The target is Tetratricopeptide repeat protein 21A/21B second ARM domain-containing protein, from Archaea.

Target sequence: MISRKMWGNIRSLYEQALPLMKEPGTVPEAVEKLKLIVKVQPGFHEATYALGYAHFLNGELDEAIIAWNMTVEADPGNSKANFGLAFGHMKNGDYEASRRYGRKALEGGYPEEKLRKLFEELDSLTSPEDMYEDGTILPAFDPV

Starting binder: MSEEEIIEEFIELMQELKNAIRLLKIVEKEFKKAVGKGNEKAAKIVLEVIQMIAEDIEDLIEEIEELYEIYKEENQ

Predicted starting complex, target first:
């Protein structure tokens, strides 16, 4: 286990990364800070969630999925990470996985309105008629 | 503090020091990767963490020294 002081320093670095995600120009710096935090403390699920969100903002969906998987390994009930995984798997065409993570997000208390839109889009993508409804199902993720 | 409590505290501080050294090895590898790729921003971030670890090591050494002085005073 790391010292209490070192843990405080890691948490402070994490807190510094959060505002960097508010502006596109500073998102790459947030990614670098959060990647290092996660390397040093892989079980810090708040940081692994934030890393996934930072990768998502940076247009790096596959990296976001990897980080959100780390989040749910440490915190299986994390509704935001489960929703991110549901979204990511849907975009990758893994519709069964998307539905599984969507149900976990619902169980974790993620906003039902946003989940309903996700499931409606999934139904459209897996229907024999295969009608795409729109891109409005995917609202902005909540920051930490 | 009893002698037993002092010894237990030494063991805990030494374990924390060992963990700090382990973290330093991790971040040294990240520093070399950042420098090797010419990623100056990442290298600066890694250097900040190296400095945090170095300060933690220094504080742990000071705690060990203070505990040793307590041990000497109680065993005179």
């Amino acid at each position: 286990m790391i010292s209490r002081k070192m843990w405080g320093n890691i948490r402070s670095l994490y807190e510094q990364a959060l505002p960097l995600m508010k502006e596109p120009g500073t998102v790459p710096e947030a990614v670098e800070k959060l990647k290092l935090i996660v390397k040093v403390q892989p079980g810090f699920h708040e940081a692994t969630y934030a890393l996934g969100y930072a990768h998502f903002l940076n247009g790096e969906l596959d990296e976001a999925i990897i980080a959100w998987n780390m989040t749910v390994e440490a915190d299986p009930g994390n509704s935001k990470a489960n929703f991110g995984l549901a979204f990511g798997h849907m975009k990758n065409g893994d519709y069964e996985a998307s539905r599984r993570y969507g149900r976990k997000a619902l169980e974790g208390g993620y906003p039902e309105e946003k989940l309903r839109k996700l499931f409606e889009e999934l139904d459209s993508l897996t229907s024999p008629e295969d009608m795409y409804e729109d891109g409005t199902i995917l609202p902005a993720f909540d920051p930490v | 503090m009893s002698e037993e409590e002092i010894i237990e505290e030494f063991i805990e501080l030494m374990q924390e020091l060992k963990n700090a050294i382990r973290l330093l090895k991790i971040v040294e590898k990240e520093f070399k990767k950042a420098v090797g790729k010419g990623n100056e921003k990442a290298a600066k971030i890694v250097l900040e963490v190296i400095q945090m670890i170095a300060e933690d090591i220094e504080d742990l050494i000071e705690e060990i020294e203070e505990l040793y002085e307590i041990y000497k005073e109680e065993n005179q």

All structures and outcomes here are predicted rather than measured, so real binding may differ.

## Step 1: E16F and K41I

In the binder's first helix, E16 rests against target S3; in its second, K41 meets target E29. What happens when both turn hydrophobic?

Result: The variant comes out ahead in the prediction and becomes the incumbent. F16 covers target M1, I2 and S3, I41 reaches target E29 and E32, and binder N39 gains a hydrogen bond to that E32. The ring probably suits the target's greasy N-terminus, though either edit could be responsible.

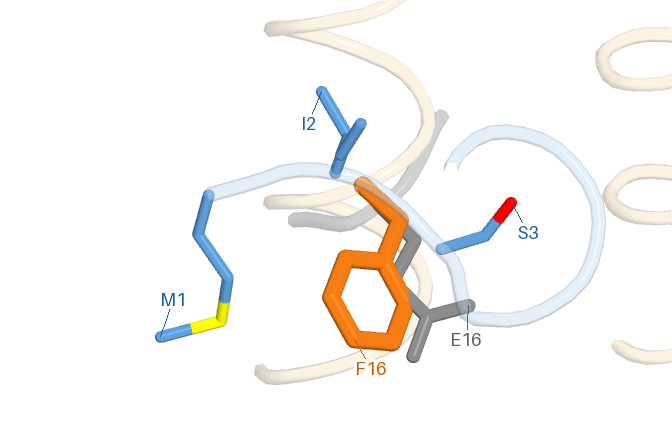
E16F beside target M1, I2 and S3, with the old side chain gray, the new one orange and target residues blue. Each close-up shows one of several predicted models, with close polar atoms joined by dashes; the text counts only contacts that most of the models share.

## Step 2: F16M and I45Y

F16 spans the target's first three residues, while I45, in the second helix, lies against target E32 and K33. How do methionine and tyrosine compare?

Result: The prediction puts this pair behind. M16 keeps only target S3, and Y45 gives up target E32 but hydrogen-bonds to target E29. The new bond may not repay the lost hydrophobic cover.

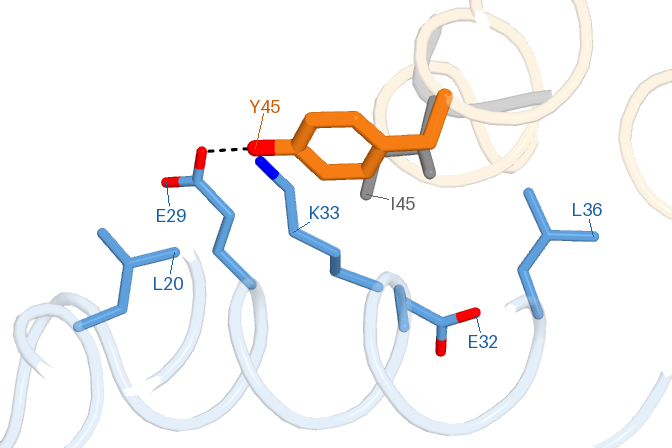
I45Y with target E29, E32 and K33.

## Step 3: F16I and M52S

Besides F16's contact with the target's N-terminus, this step alters M52, which leans on target N9 from the second helix. Will smaller side chains do?

Result: The variant falls far behind. I16 touches only target S3, while S52 hydrogen-bonds to target N9. Again, a polar contact seems a poor exchange for buried surface.

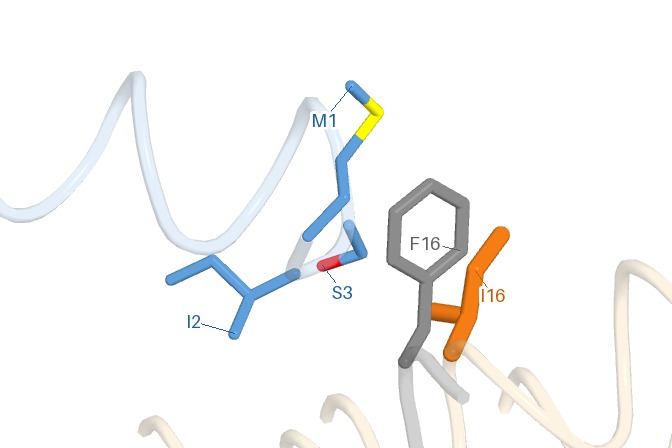
F16I near target M1, I2 and S3.

## Step 4: E30R and D56T

E30, in the first helix, touches target L36 and forms a salt bridge with target K39. D56, in the second, hydrogen-bonds to target S3. What follows from replacing both acids?

Result: The design lands far behind, and the model cannot place it reliably on the target. Arginine may repel target K39, and threonine may miss target S3, but both explanations are conjecture.

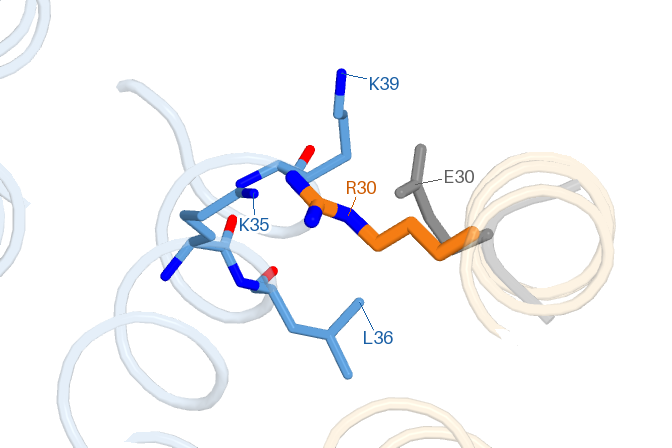
E30R near target L36 and K39, with the variant overlaid on the earlier design's pose.

## Step 5: M52T and I53L

M52 contacts target N9, and its neighbor I53 sits against target M6. How does the interface take these changes in shape?

Result: This variant trails the incumbent by a wide margin. T52 still meets target N9, but L53 finds no lasting partner. The binder shifts, breaking hydrogen bonds from N19 to the target's M1 backbone and from D56 to target S3. The fit around target M6 may be sensitive to side-chain shape.

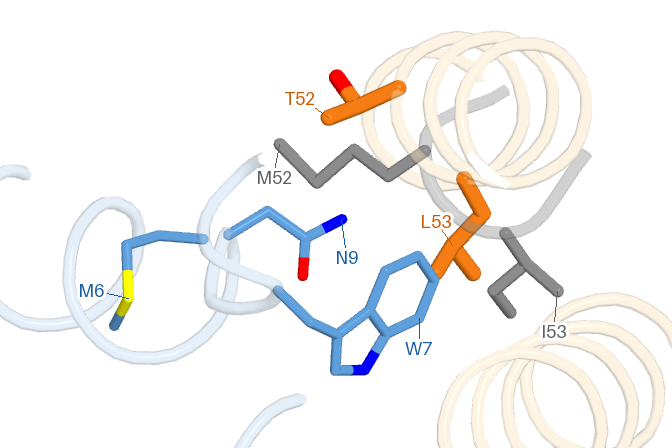
M52T and I53L beside target M6 and N9.

## Step 6: F16Y and E55K

F16 lies over target M1, I2 and S3, while E55, in the second helix, only grazes target K5. Do a hydroxyl and a charge reversal matter?

Result: The two designs are about level, so the incumbent stays. Y16 keeps all three contacts, suggesting that either six-membered ring serves. K55 makes no consistent contact.

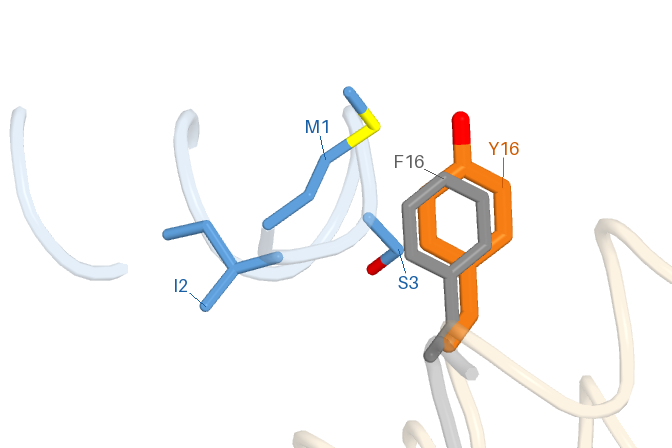
F16Y with target M1, I2 and S3.

## Step 7: V27S and V49F

V27, in the first helix, brushes target L36 and V40. V49, in the second, touches target L36 alone. What if one shrinks and the other grows?

Result: The pair comes out ahead, and both edits are carried forward. S27 has no regular partner, but F49 reaches target M6, I10, L36 and V40. The ring probably fills a hydrophobic patch between the target's helices that valine only partly covers.

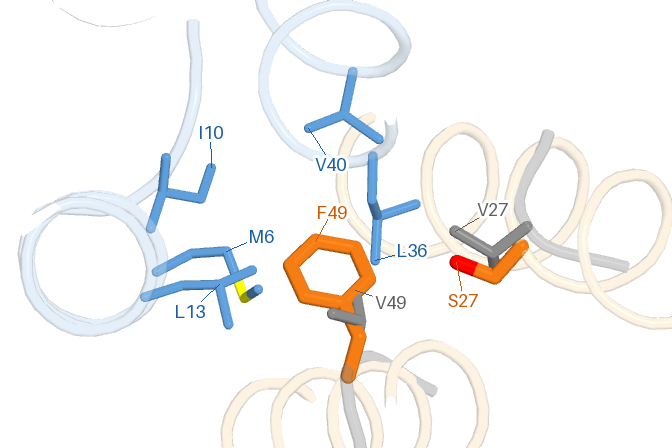
V49F and V27S with target M6, I10, L36 and V40.

## Step 8: I26W and A42S

I26, in the first helix, rests on target V40, and A42, in the second, on target E32. How do added bulk and a hydroxyl fare?

Result: They come out behind. S42 hydrogen-bonds to target E32, while W26 leaves target V40 for L36 and K39. Binder N19 and L23 lose contacts, so tryptophan may be disturbing the fit along the first helix.

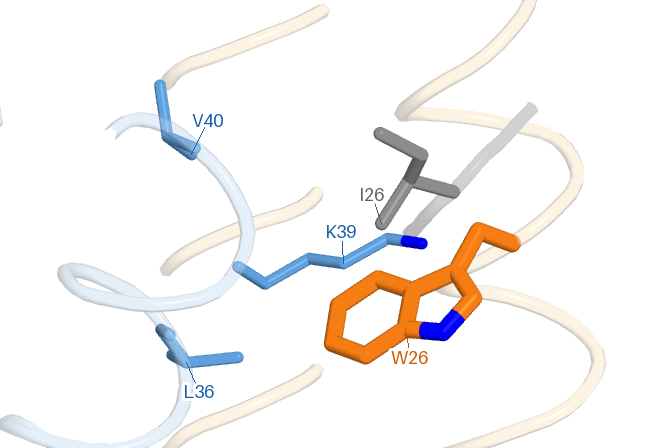
I26W beside target L36, K39 and V40.

## Step 9: I26L and F49V

I26 touches target V40, and F49 spreads over target M6, I10, L36 and V40. What do leucine and a return to valine bring?

Result: The prediction places the variant far behind. L26 keeps target V40 and adds K39, but V49 retains only target L36. Uncovering the hydrophobic patch is the likelier cause.

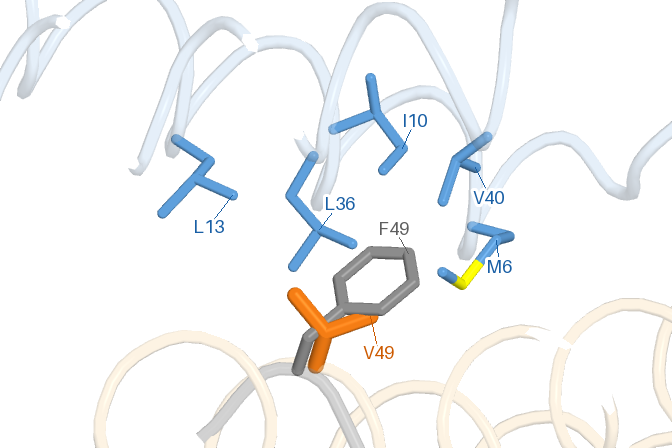
F49V with target M6, I10, L36 and V40.

## Step 10: F16H and F49Y

F16 covers the target's N-terminus and F49 its hydrophobic patch. Can more polar rings take their places?

Result: This pair also finishes far behind. H16 merely skims target I2 and S3. Y49 gains target L13 but loses M6 and I10, and binder D56 moves its hydrogen bond from target S3 to N9. Both surfaces may prefer less polar partners, though the edits cannot be judged separately.

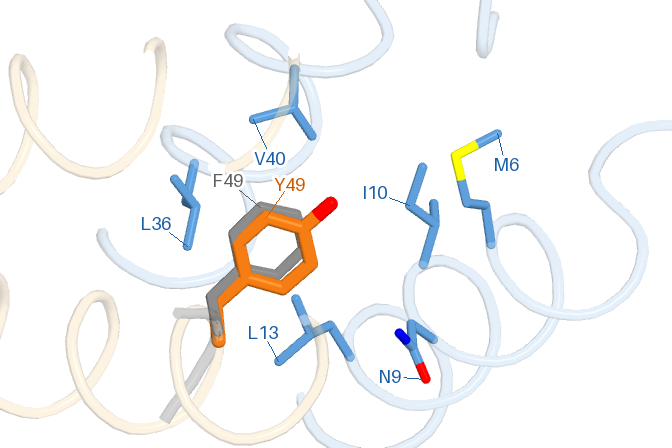
F49Y among target M6, I10, L13, L36 and V40.

## Step 11: R22K and D59N

R22, in the first helix, has only glancing contact with target I2, V40 and Q41. D59, in the second, forms a salt bridge with target K5. What do these conservative swaps change?

Result: The prediction is essentially unchanged, and neither edit is kept. K22 holds no stable contact, while N59 still lies against target K5. The salt bridge appears dispensable, perhaps because water competes for it.

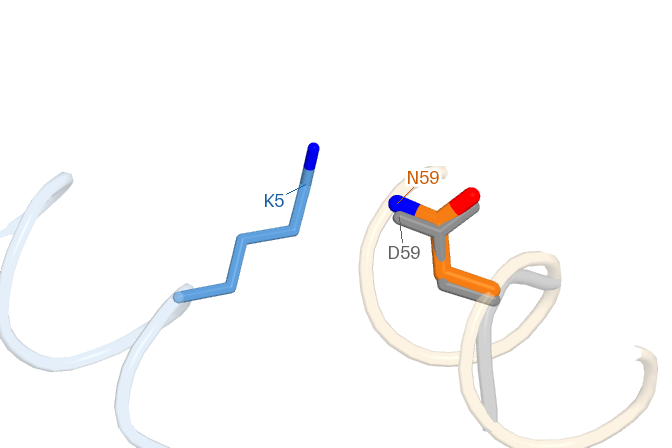
D59N beside target K5.

## Step 12: I41R and E55W

I41 meets the target's acidic E29 and E32, and E55 lies just within reach of target K5. What do arginine and tryptophan offer here?

Result: The variant comes out behind. R41 adds target P28 but forms no salt bridge, and W55 hardly engages target K5. The contacts do not explain the decline.

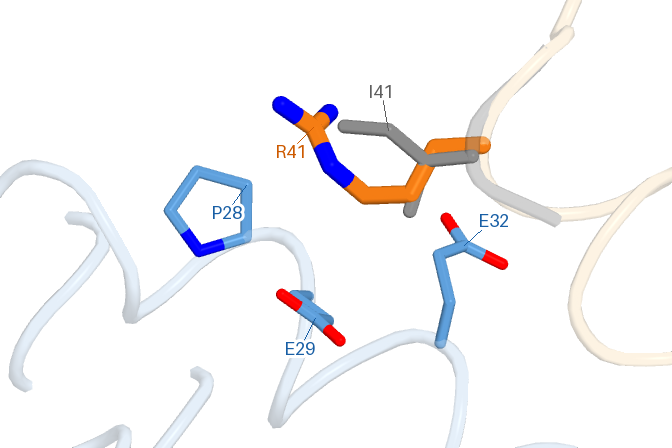
I41R with target P28, E29 and E32.

## Step 13: N19D and F49V

N19, in the first helix, touches target M1 and I2, while F49 occupies the hydrophobic patch. How does valine fare alongside a new acid?

Result: The incumbent stays ahead. D19 hydrogen-bonds to the target's M1 backbone but loses I2, and V49 again reaches only target L36. Two setbacks sharing F49V suggest that the ring matters.

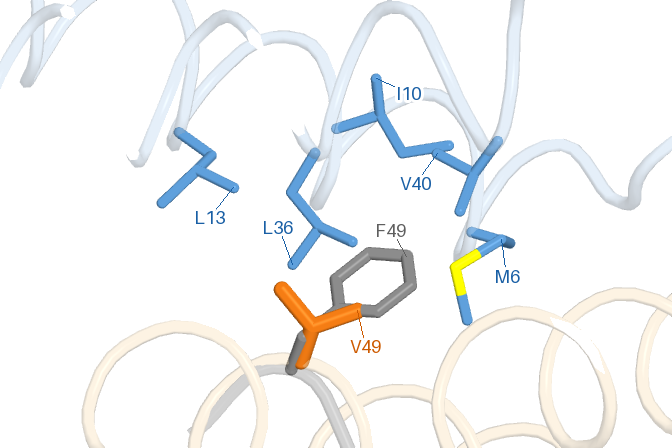
F49V near target M6, I10, L36 and V40.

## Step 14: R22W and M52Q

R22 sits at the fringe of target I2, V40 and Q41, and M52 against target N9. What happens with tryptophan and glutamine?

Result: The variant roughly ties, leaving the incumbent in place. W22 finds no firm contact, and Q52 keeps target N9. Position 52 apparently accepts a polar side chain of similar length.

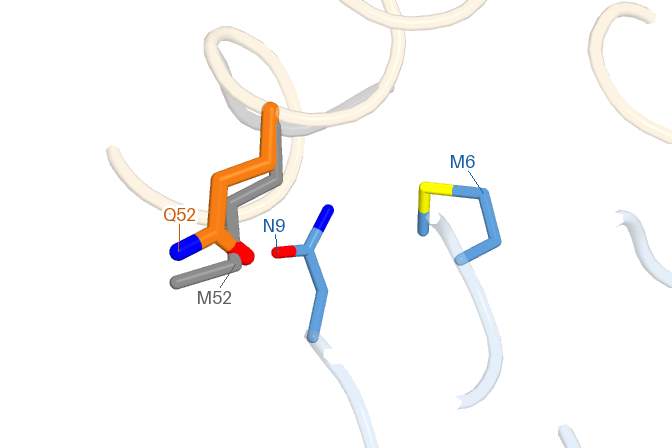
M52Q beside target M6 and N9.

## Step 15: L23D and I41Y

L23, in the first helix, bridges target M6 and V40, while I41 touches target E29 and E32. How do aspartate and tyrosine suit these sites?

Result: The design drops far behind. D23 loses target M6. Y41 hydrogen-bonds to target E29, but both it and binder N39 lose hold of target E32. Placing a charge against hydrophobic residues is probably costly.

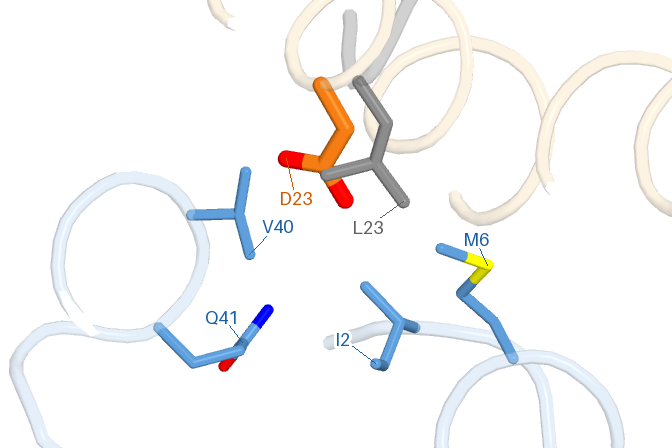
L23D with target M6 and V40.

## Step 16: L23I and M52K

L23 lies between target M6 and V40, and M52 rests on target N9. How do isoleucine and lysine compare?

Result: This variant comes out ahead and becomes the incumbent. I23 and K52 keep the same partners. Binder I26 gains target K39, V46 regains target L36, and F49 exchanges target M6 for N9. Subtle repacking may help, but the contacts give no clear explanation.

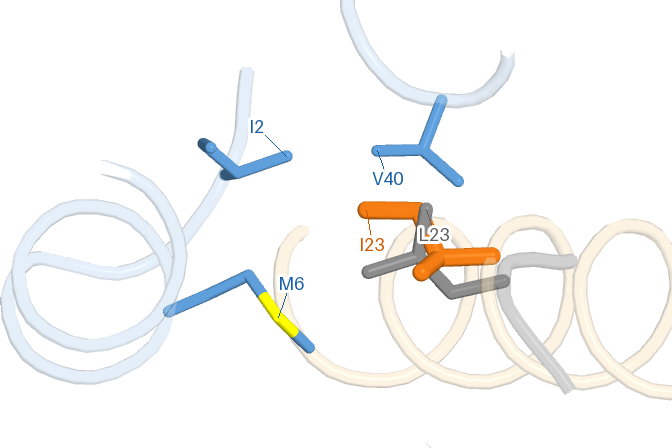
L23I beside target M6 and V40.

## What this target wants

The best design comes from step 16 and carries E16F, L23I, V27S, K41I, V49F and M52K. It finishes far ahead of the start in the prediction, with a confidently modelled interface.

Final binder: MSEEEIIEEFIELMQFLKNAIRILKISEKEFKKAVGKGNEIAAKIVLEFIQKIAEDIEDLIEEIEELYEIYKEENQ

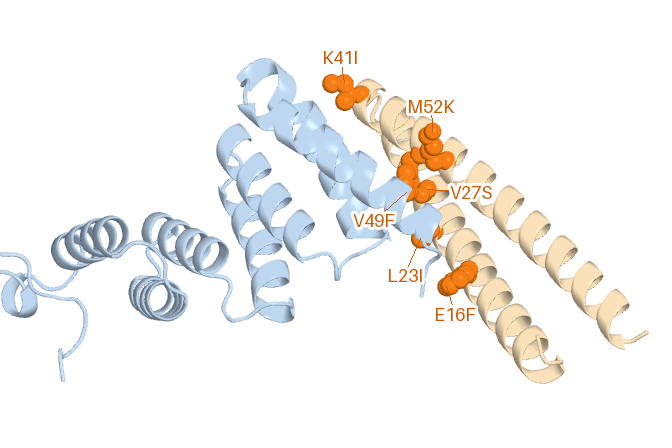
The final complex, with the target pale blue, the binder pale orange and side chains that differ from the start as orange spheres.

The predictions favor phenylalanine at binder position 49, over the patch around target I10, L36 and V40, and phenylalanine or tyrosine at 16, over target M1, I2 and S3. Aliphatic side chains at 23, 26 and 53 cover target M6 and V40, while binder I41, A42 and I45 together meet target E29, E32 and K33. Position 52 appears to suit a long side chain beside target N9.

Around this core, the favored design keeps hydrogen bonds from binder N19 to the target's M1 backbone, N39 to target E32 and D56 to target S3, with E30 beside target K39. Positions 22, 55 and 59 seem less important.

Because every edit comes paired with another, individual effects remain inferences. Still, the predictions argue against smaller side chains at 16, 49 or 52, a charge at 23, great bulk at 26, replacing E30 and D56 together, and trading hydrophobic cover for a single hydrogen bond.